The target was a CGGC domain-containing protein.

Target sequence: MICDRNRTCTGNKCFKSILERDGAFAKYPKDEPIEVVGWMACGGCPGERLEYAPADMKKYGAEEIYLASCYLAGYPICPYIEDHKNYIETVVGLPVKVGTHPMPANYLKAHTKIGDWKRDGADRWLGPVTGDKGDADKYDSTNPNFLKK

Starting minibinder sequence: QTLLEKMLDVLRKYGYDVEGYNIKTNYDLNMYLYKQVLNQSEPLSEEFLDEIVEVEKEMIDARDDKVKKLESKGYDAKQVKSMDDEEIDELLAQ

A model of the two together, with the target as the first chain:
């Protein structure tokens, strides 16, 4: 699931992190298969597609739902993260993880200087997206080498 | 001068071509900042980062004040926080 504020996103960082086992997917070895069953925006606040999209993904074999890193992007962070997580876990019956791909170093540094993530209580979800500096370089999509392995 | 225009002036000062992206709203600005400025691993100068952060703090403070005003009028805090700035301003004008 992605935040609708980023509805123009094509998902390439999310899919890159799955393939490379980065960020939230670092816990999975590369020889353990991962299948992407679905990828969809929440539809706008408070989450118009929340009743349909995760359930359809479950119908087609999804075992986990990820709320992508864009839920943590911008100010404010998505105010419905816990509501989305709780609904999917209790009504749809799938485990939910917050965060997908690592974020670039300049983005992390800016939010640290602003202090907005700490103020908004996002600290509990930042583990997958804060990676090391090598991961930050790997996820700079403005770099011409971004698509190179 | 709006805070949006102030941020665009900071970006122009440091050589970013904001005109090619047709930045009209805070949504457009967030997309530009995230995808074109902050979405890179090469270190930005501390001076540039500090100027971006300073304007962003002003934007956050201004928005937080508007959210508090709408909350005092009985609006739900989560719903207000999810609105764009135009919608917030329309509700405040009532």
């Amino acid at each position: 699931m992605i935040c609708d504020r980023n509805r123009t996103c094509t998902g390439n960082k999310c899919f890159k992190s799955i393939l490379e086992r980065d960020g939230a997917f670092a816990k999975y070895p590369k020889d353990e298969p991962i299948e992407v069953v679905g990828w969809m925006a929440c539809g706008g606040c408070p989450g118009e597609r929340l009743e349909y999209a995760p359930a359809d993904m479950k119908k087609y074999g999804a075992e986990e739902i990820y709320l992508a890193s864009c839920y943590l992007a911008g100010y404010p962070i998505c105010p419905y993260i816990e509501d989305h997580k709780n609904y999917i876990e209790t009504v749809v019956g799938l485990p939910v993880k917050v965060g997908t791909h690592p974020m670039p170093a300049n983005y992390l540094k800016a939010h640290t200087k602003i202090g907005d993530w700490k103020r908004d209580g996002a600290d509990r979800w930042l583990g997958p997206v804060t990676g090391d500096k090598g991961d930050a370089d790997k996820y700079d999509s403005t770099n011409p080498n971004f698509l190179k392995k | 001068q709006t805070l949006l225009e102030k941020m665009l002036d900071v970006l122009r000062k440091y050589g970013y071509d904001v005109e090619g992206y047709n930045i009209k709203t805070n949504y457009d600005l967030n997309m530009y900042l995230y995808k074109q400025v902050l979405n890179q691993s090469e270190p930005l100068s501390e001076e540039f980062l500090d100027e971006i952060v300073e304007v962003e703090k002003e934007m956050i403070d201004a928005r937080d004040d508007k959210v508090k005003k709408l909350e005092s009028k009985g609006y739900d805090a989560k719903q207000v926080k999810s609105m764009d700035d135009e919608e917030i301003d329309e509700l405040l004008a009532q």

All structures and effects described here came from computation, and none was measured in the laboratory.

With D50H, affinity for the target was predicted to fall sharply. D50, on helix 3 of the binder, had formed a salt bridge with target K113. Histidine is bulkier and carries no negative charge, so loss of that pairing was a likely cause, although the variant could not be placed reliably on the target. The starting design remained the incumbent.

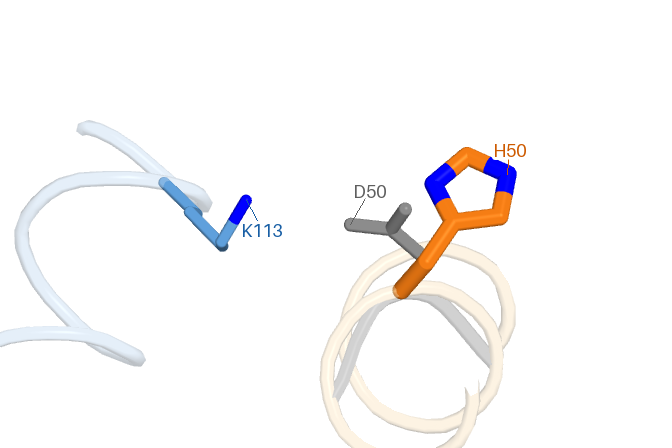
D50H overlaid on the earlier pose beside target K113, with the old side chain in gray, the new one in orange and the target in blue. Each close-up shows one of several predicted models, with close polar atoms joined by dashes; the discussion ignores those that don't recur across predictions.

I60F was expected to weaken binding. The binder's I60, further along helix 3, had rested against target Y75. Phenylalanine is also hydrophobic, but its rigid ring may have suited the space less well than a compact, branched side chain. No dependable model of the complex emerged to confirm this, and I60 was kept.

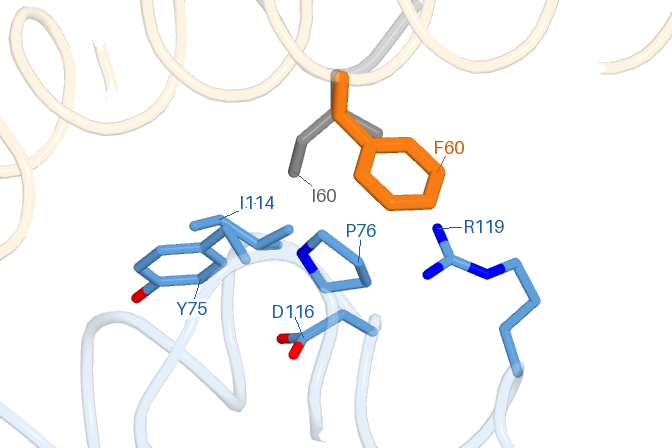
I60F among target Y75, P76, I114, D116 and R119.

For the S41N+E46Q variant, the computed result was a large loss of binding relative to the incumbent. The binder's loop residue S41 had lain against target D137 and made a backbone hydrogen bond with target D140, while its E46, on helix 3, had formed salt bridges with target K109 and K113. Crowding in the loop or loss of charge on the helix could have been responsible, but the pose was uncertain and the effects were inseparable. Both mutations were dropped.

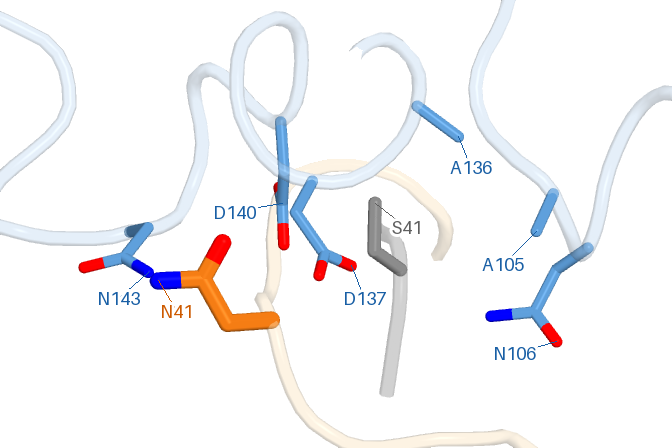
S41N overlaid on the earlier pose, near target N106, A136, D137 and D140.

In the case of Y27F+K78S, predicted affinity decreased. Y27, on binder helix 2, had hydrogen-bonded to the backbone of target R5. K78, on binder helix 4, had leaned on target P79 and Y80 and paired with target D83. Phenylalanine lacks the hydroxyl, and serine lacks lysine's reach and charge, so either might have contributed. The variant had no trustworthy pose, and the incumbent stood.

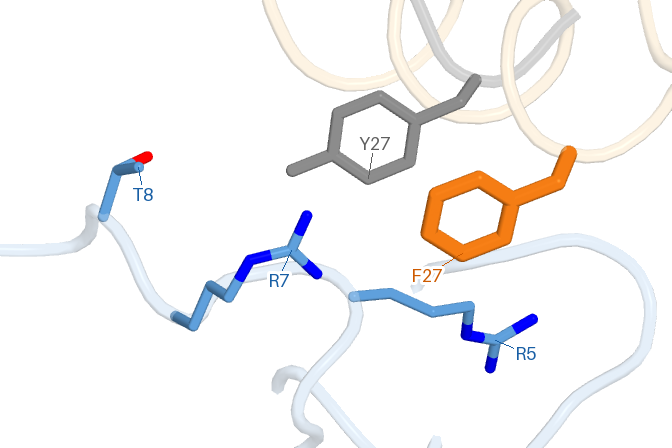
Y27F beside target R5, R7 and T8.

S41K+K57Y was expected to weaken binding greatly. The first mutation put a long side chain where the binder's serine had fitted against target D137 and D140. The second put a ring on helix 3 where lysine had lain against target I114. Nearby aspartates might seem to invite a lysine at position 41, but space may have mattered more than charge. Without a reliable structure the cause stayed open, and neither mutation was retained.

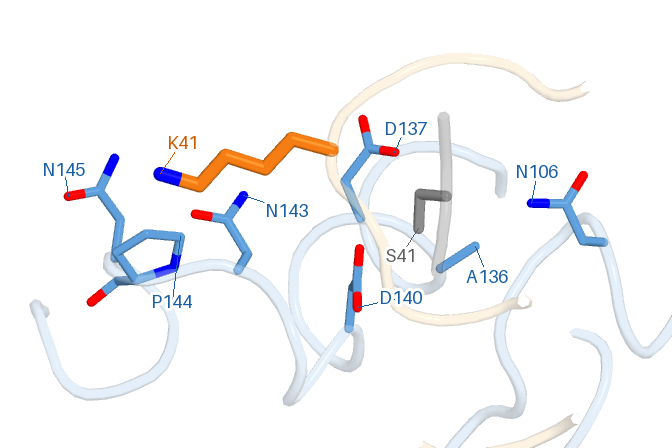
S41K overlaid on the earlier pose, near target N106, D137, D140 and N143.

When binding was modelled for P43D+D64L, the result was a heavy loss against the incumbent. The binder's P43 had only grazed target N106, though proline may have stiffened the loop. Its D64, on helix 3, had made a hydrogen bond to target Y75 and a salt bridge to target R119, neither of which a leucine side chain can form. The complex could not be modelled with confidence, and the pair was discarded.

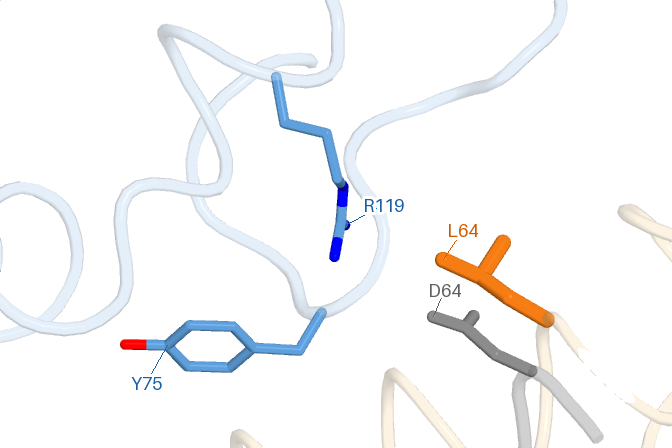
D64L with target Y75 and R119.

With M31E+S41L, affinity was predicted to drop steeply. M31, on binder helix 2, had made only glancing contact with target N6, whereas the binder's S41 had been closely engaged with target D137 and D140. That made the bulky, nonpolar leucine the more obvious suspect, but a double mutant of uncertain pose could not establish it. The starting design stayed in place.

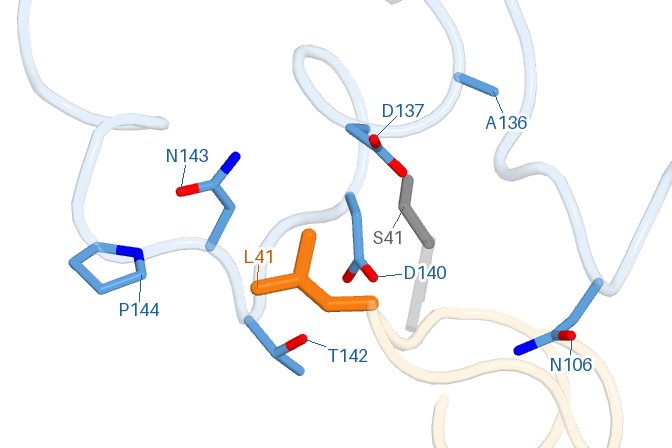
S41L among target N106, A136, D137, D140 and T142.

K35E was expected to improve binding. On binder helix 2, lysine had brushed target T8 and T142, and glutamate just as lightly brushed target S141 and T142, so direct contacts did little to explain the gain. Target K13 lay nearby, however, and reversing the charge plausibly turned repulsion into attraction, which can act without close contact. The K35E variant became the incumbent.

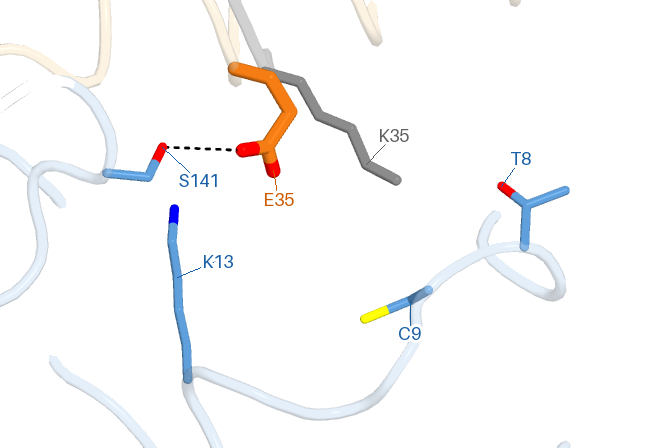
K35E with target T8, C9, K13 and S141.

Binding was next computed for S41L alone, and the result was a large loss relative to the new incumbent. There, the binder's serine had nestled against target D137 and held target D140 through both backbone and side-chain hydrogen bonds. Leucine gave no credible pose and was rejected. With the mutation now isolated, the likely reading was that this acidic patch favored a small hydrogen-bond donor, which also fitted the earlier variants containing asparagine and lysine.

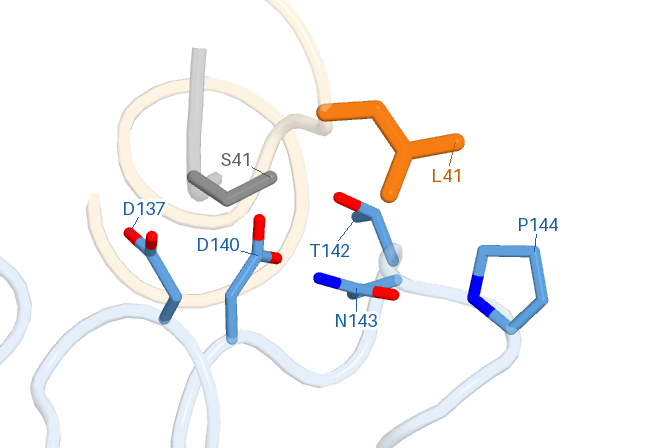
S41L overlaid on the earlier pose, near target D137, D140, T142, N143 and P144.

In the case of E46D+K78Y, predicted affinity declined. The shorter aspartate on binder helix 3 kept the salt bridge to target K109 but lost that to K113. The tyrosine on helix 4 still met target Y80 but gave up P79 and D83. Elsewhere, binder L38 replaced I60 against target Y75, binder S82 gained a backbone hydrogen bond with target Y80, and binder N39 left target P104. These rearrangements apparently did not repay the lost ion pairs, and neither mutation was carried forward.

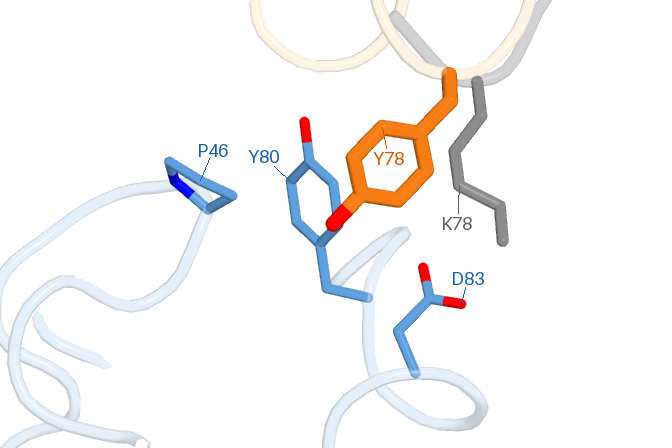
K78Y with target P46, Y80 and D83, the earlier binder overlaid on the new pose.

Q36R+N39G was expected to improve binding greatly. On binder helix 2, glutamine had scarcely reached target T142, whereas arginine lay against it. Glycine surrendered the asparagine's hydrogen bonds to target K13 and S141 and only skimmed P104 and D140. Yet new packing appeared elsewhere, with binder Y34, S41 and V53 meeting target A73, A136 and A110, respectively. Removing a side chain may have let the binder settle closer, although neither mutation could be credited alone. Both joined K35E in the incumbent.

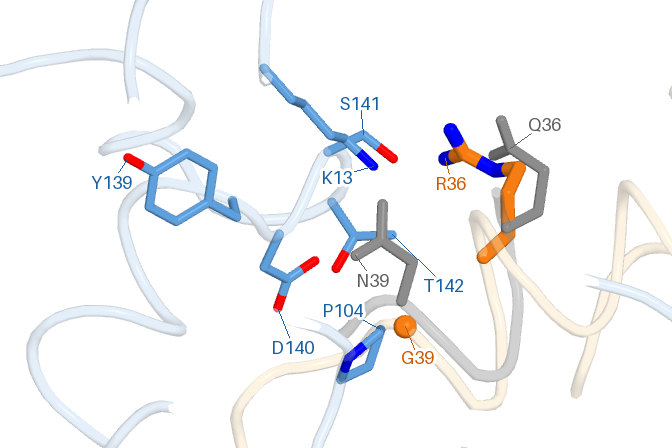
Q36R and N39G with target K13, P104, Y139, D140, S141 and T142.

For L38Q, the modelled result was a severe loss of binding relative to that incumbent. The leucine, on binder helix 2, had been seated against target N106, Y107 and A110. Glutamine made only faint contacts, and the binder shifted: its Y34 left target A73 and M103, and its Y27 exchanged a hydrogen bond with target R5 for one with R7. A polar amide seemed a poor substitute for a hydrophobic anchor, and L38 was retained.

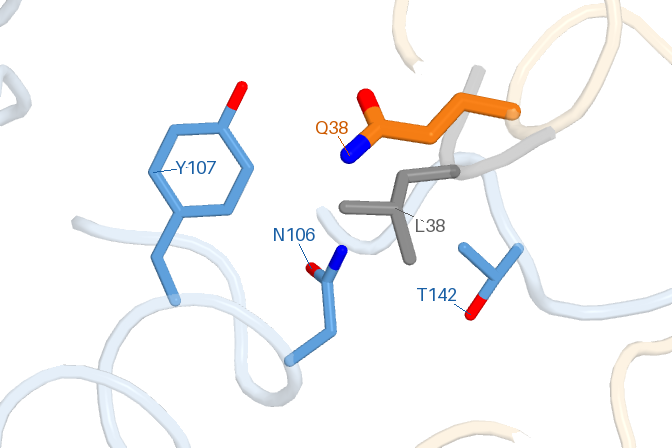
L38Q with target N106, Y107 and T142, the earlier binder overlaid on the new pose.

With K78M+S82V, affinity was predicted to fall markedly. On binder helix 4, K78 had lain along target Y80 and paired with D83, while S82 had touched target C45. Methionine offers similar length without the charge, and valine replaces a small polar group with a branched nonpolar one. Either could have been costly, but no reliable pose was obtained. The incumbent was unchanged.

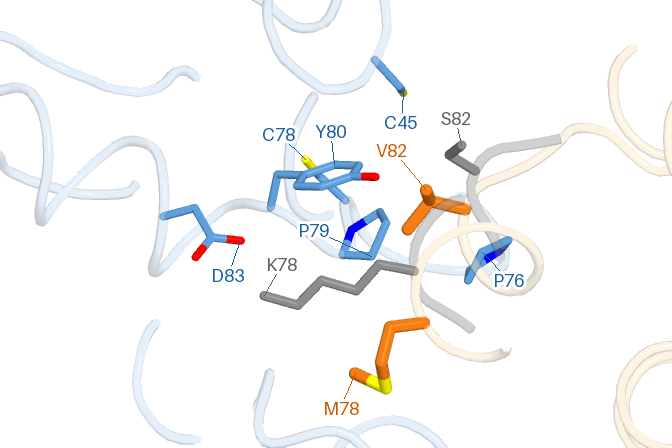
K78M and S82V overlaid on the earlier pose, near target C45, P79, Y80 and D83.

L38E was expected to weaken binding substantially. Glutamate kept the leucine's contact with target Y107 but not those with N106 and A110. The binder again shifted, and its Y34, R36 and R63 parted from target M103, T142 and P76, respectively. Together with the glutamine variant, this suggested that nonpolar packing at position 38 helped to hold the wider interface in register. The mutation was not kept.

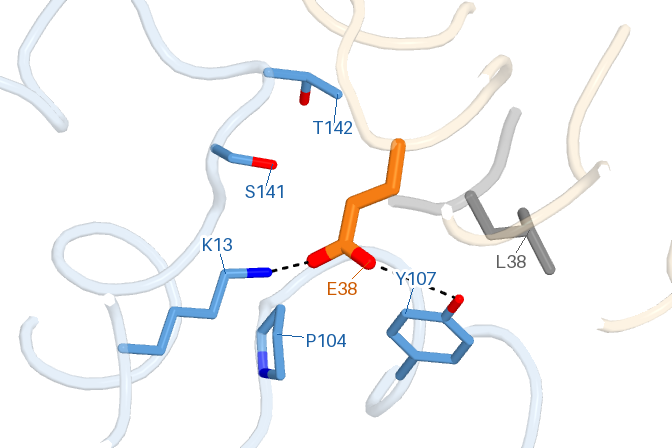
L38E with target K13, P104, Y107, S141 and T142, the earlier binder overlaid on the new pose.

When binding was computed for G39Y+S82N, the result fell far below the incumbent. Both mutations enlarged small binder residues: G39, in light contact with target P104 and D140, and S82, which sat against target C45. A tyrosine ring could have obstructed the close approach of helix 2, but the pose was too uncertain to show this, and the asparagine may have shared the blame. Both were set aside.

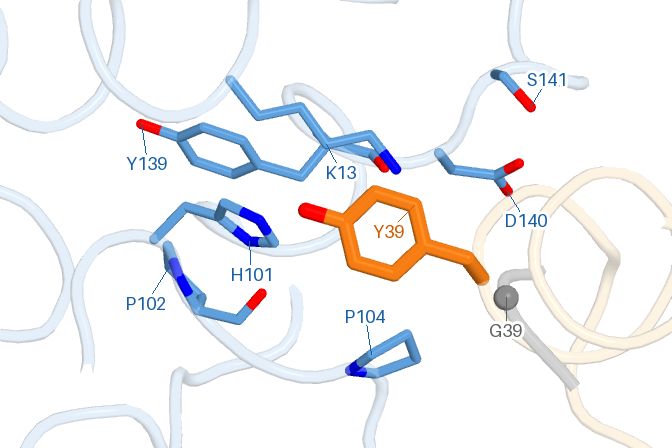
G39Y overlaid on the earlier pose, near target K13, H101, P104, D140 and S141.

In the case of Y34W, predicted affinity decreased sharply. The tyrosine on binder helix 2 had fitted among target A73, M103, P104 and Y107, of which tryptophan retained only Y107. Binder K57 gained a hydrogen bond to the backbone of target K113, but binder R36, L49 and I60 lost packing with target T142, A110 and I114, respectively. The larger ring probably mismatched the shape of the site, and Y34 stayed.

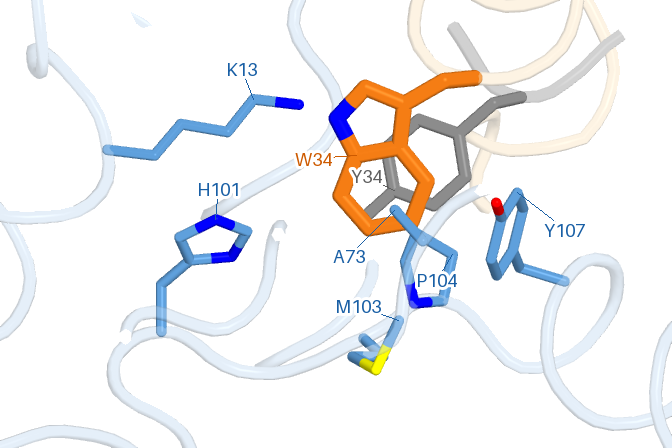
Y34W among target K13, A73, H101, M103, P104 and Y107.

E35L was expected to weaken binding greatly. In the incumbent, by then carrying Q36R+N39G, the binder's E35 formed a salt bridge with target K13 and a hydrogen bond with target S141. Leucine made neither and merely grazed target T142, while binder Y34 lost touch with target M103. Glutamate had thus outperformed both lysine and leucine, suggesting that its negative charge mattered, and it was kept.

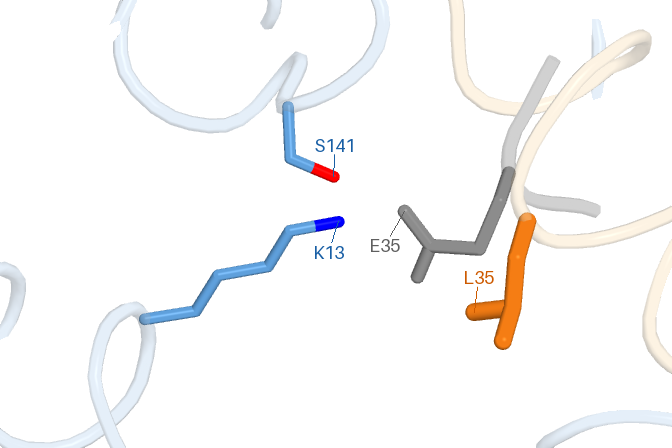
E35L beside target K13 and S141.

The best design overall carried K35E+Q36R+N39G. It had a confidently modelled interface and was predicted to bind far better than the starting design.

Final sequence: QTLLEKMLDVLRKYGYDVEGYNIKTNYDLNMYLYERVLGQSEPLSEEFLDEIVEVEKEMIDARDDKVKKLESKGYDAKQVKSMDDEEIDELLAQ

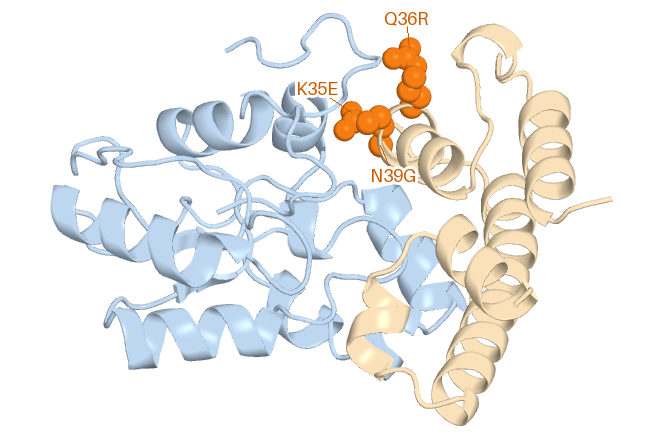
The whole final complex, with the target in pale blue, the binder in pale orange and the side chains that differ from the start as orange spheres.

The predictions favored a binder whose helix 2 and following loop fitted the target closely. Tyrosine at binder position 34 suited target A73, M103, P104 and Y107, and leucine at 38 supplied nonpolar packing against target N106, Y107 and A110. An acidic side chain at 35 complemented target K13, and a small hydroxyl-bearing one at 41 suited target D137 and D140. Arginine at 36, against target T142, and glycine at 39 were favored as a pair.

On helices 3 and 4, the predictions favored keeping charges matched: binder E46 with target K109 and K113, binder D50 with target K113, binder D64 with target R119, and binder K78 with target D83. Of these binder residues, only D50 was tested alone. At position 60, isoleucine was preferred to phenylalanine beside target Y75.

The changes most clearly disfavored in the models were a larger ring at binder position 34, loss of the acid at 35 or 50, a polar residue at 38 and leucine at 41. Added bulk at 39 or 82 also appeared worth avoiding, though that evidence came only from paired mutations.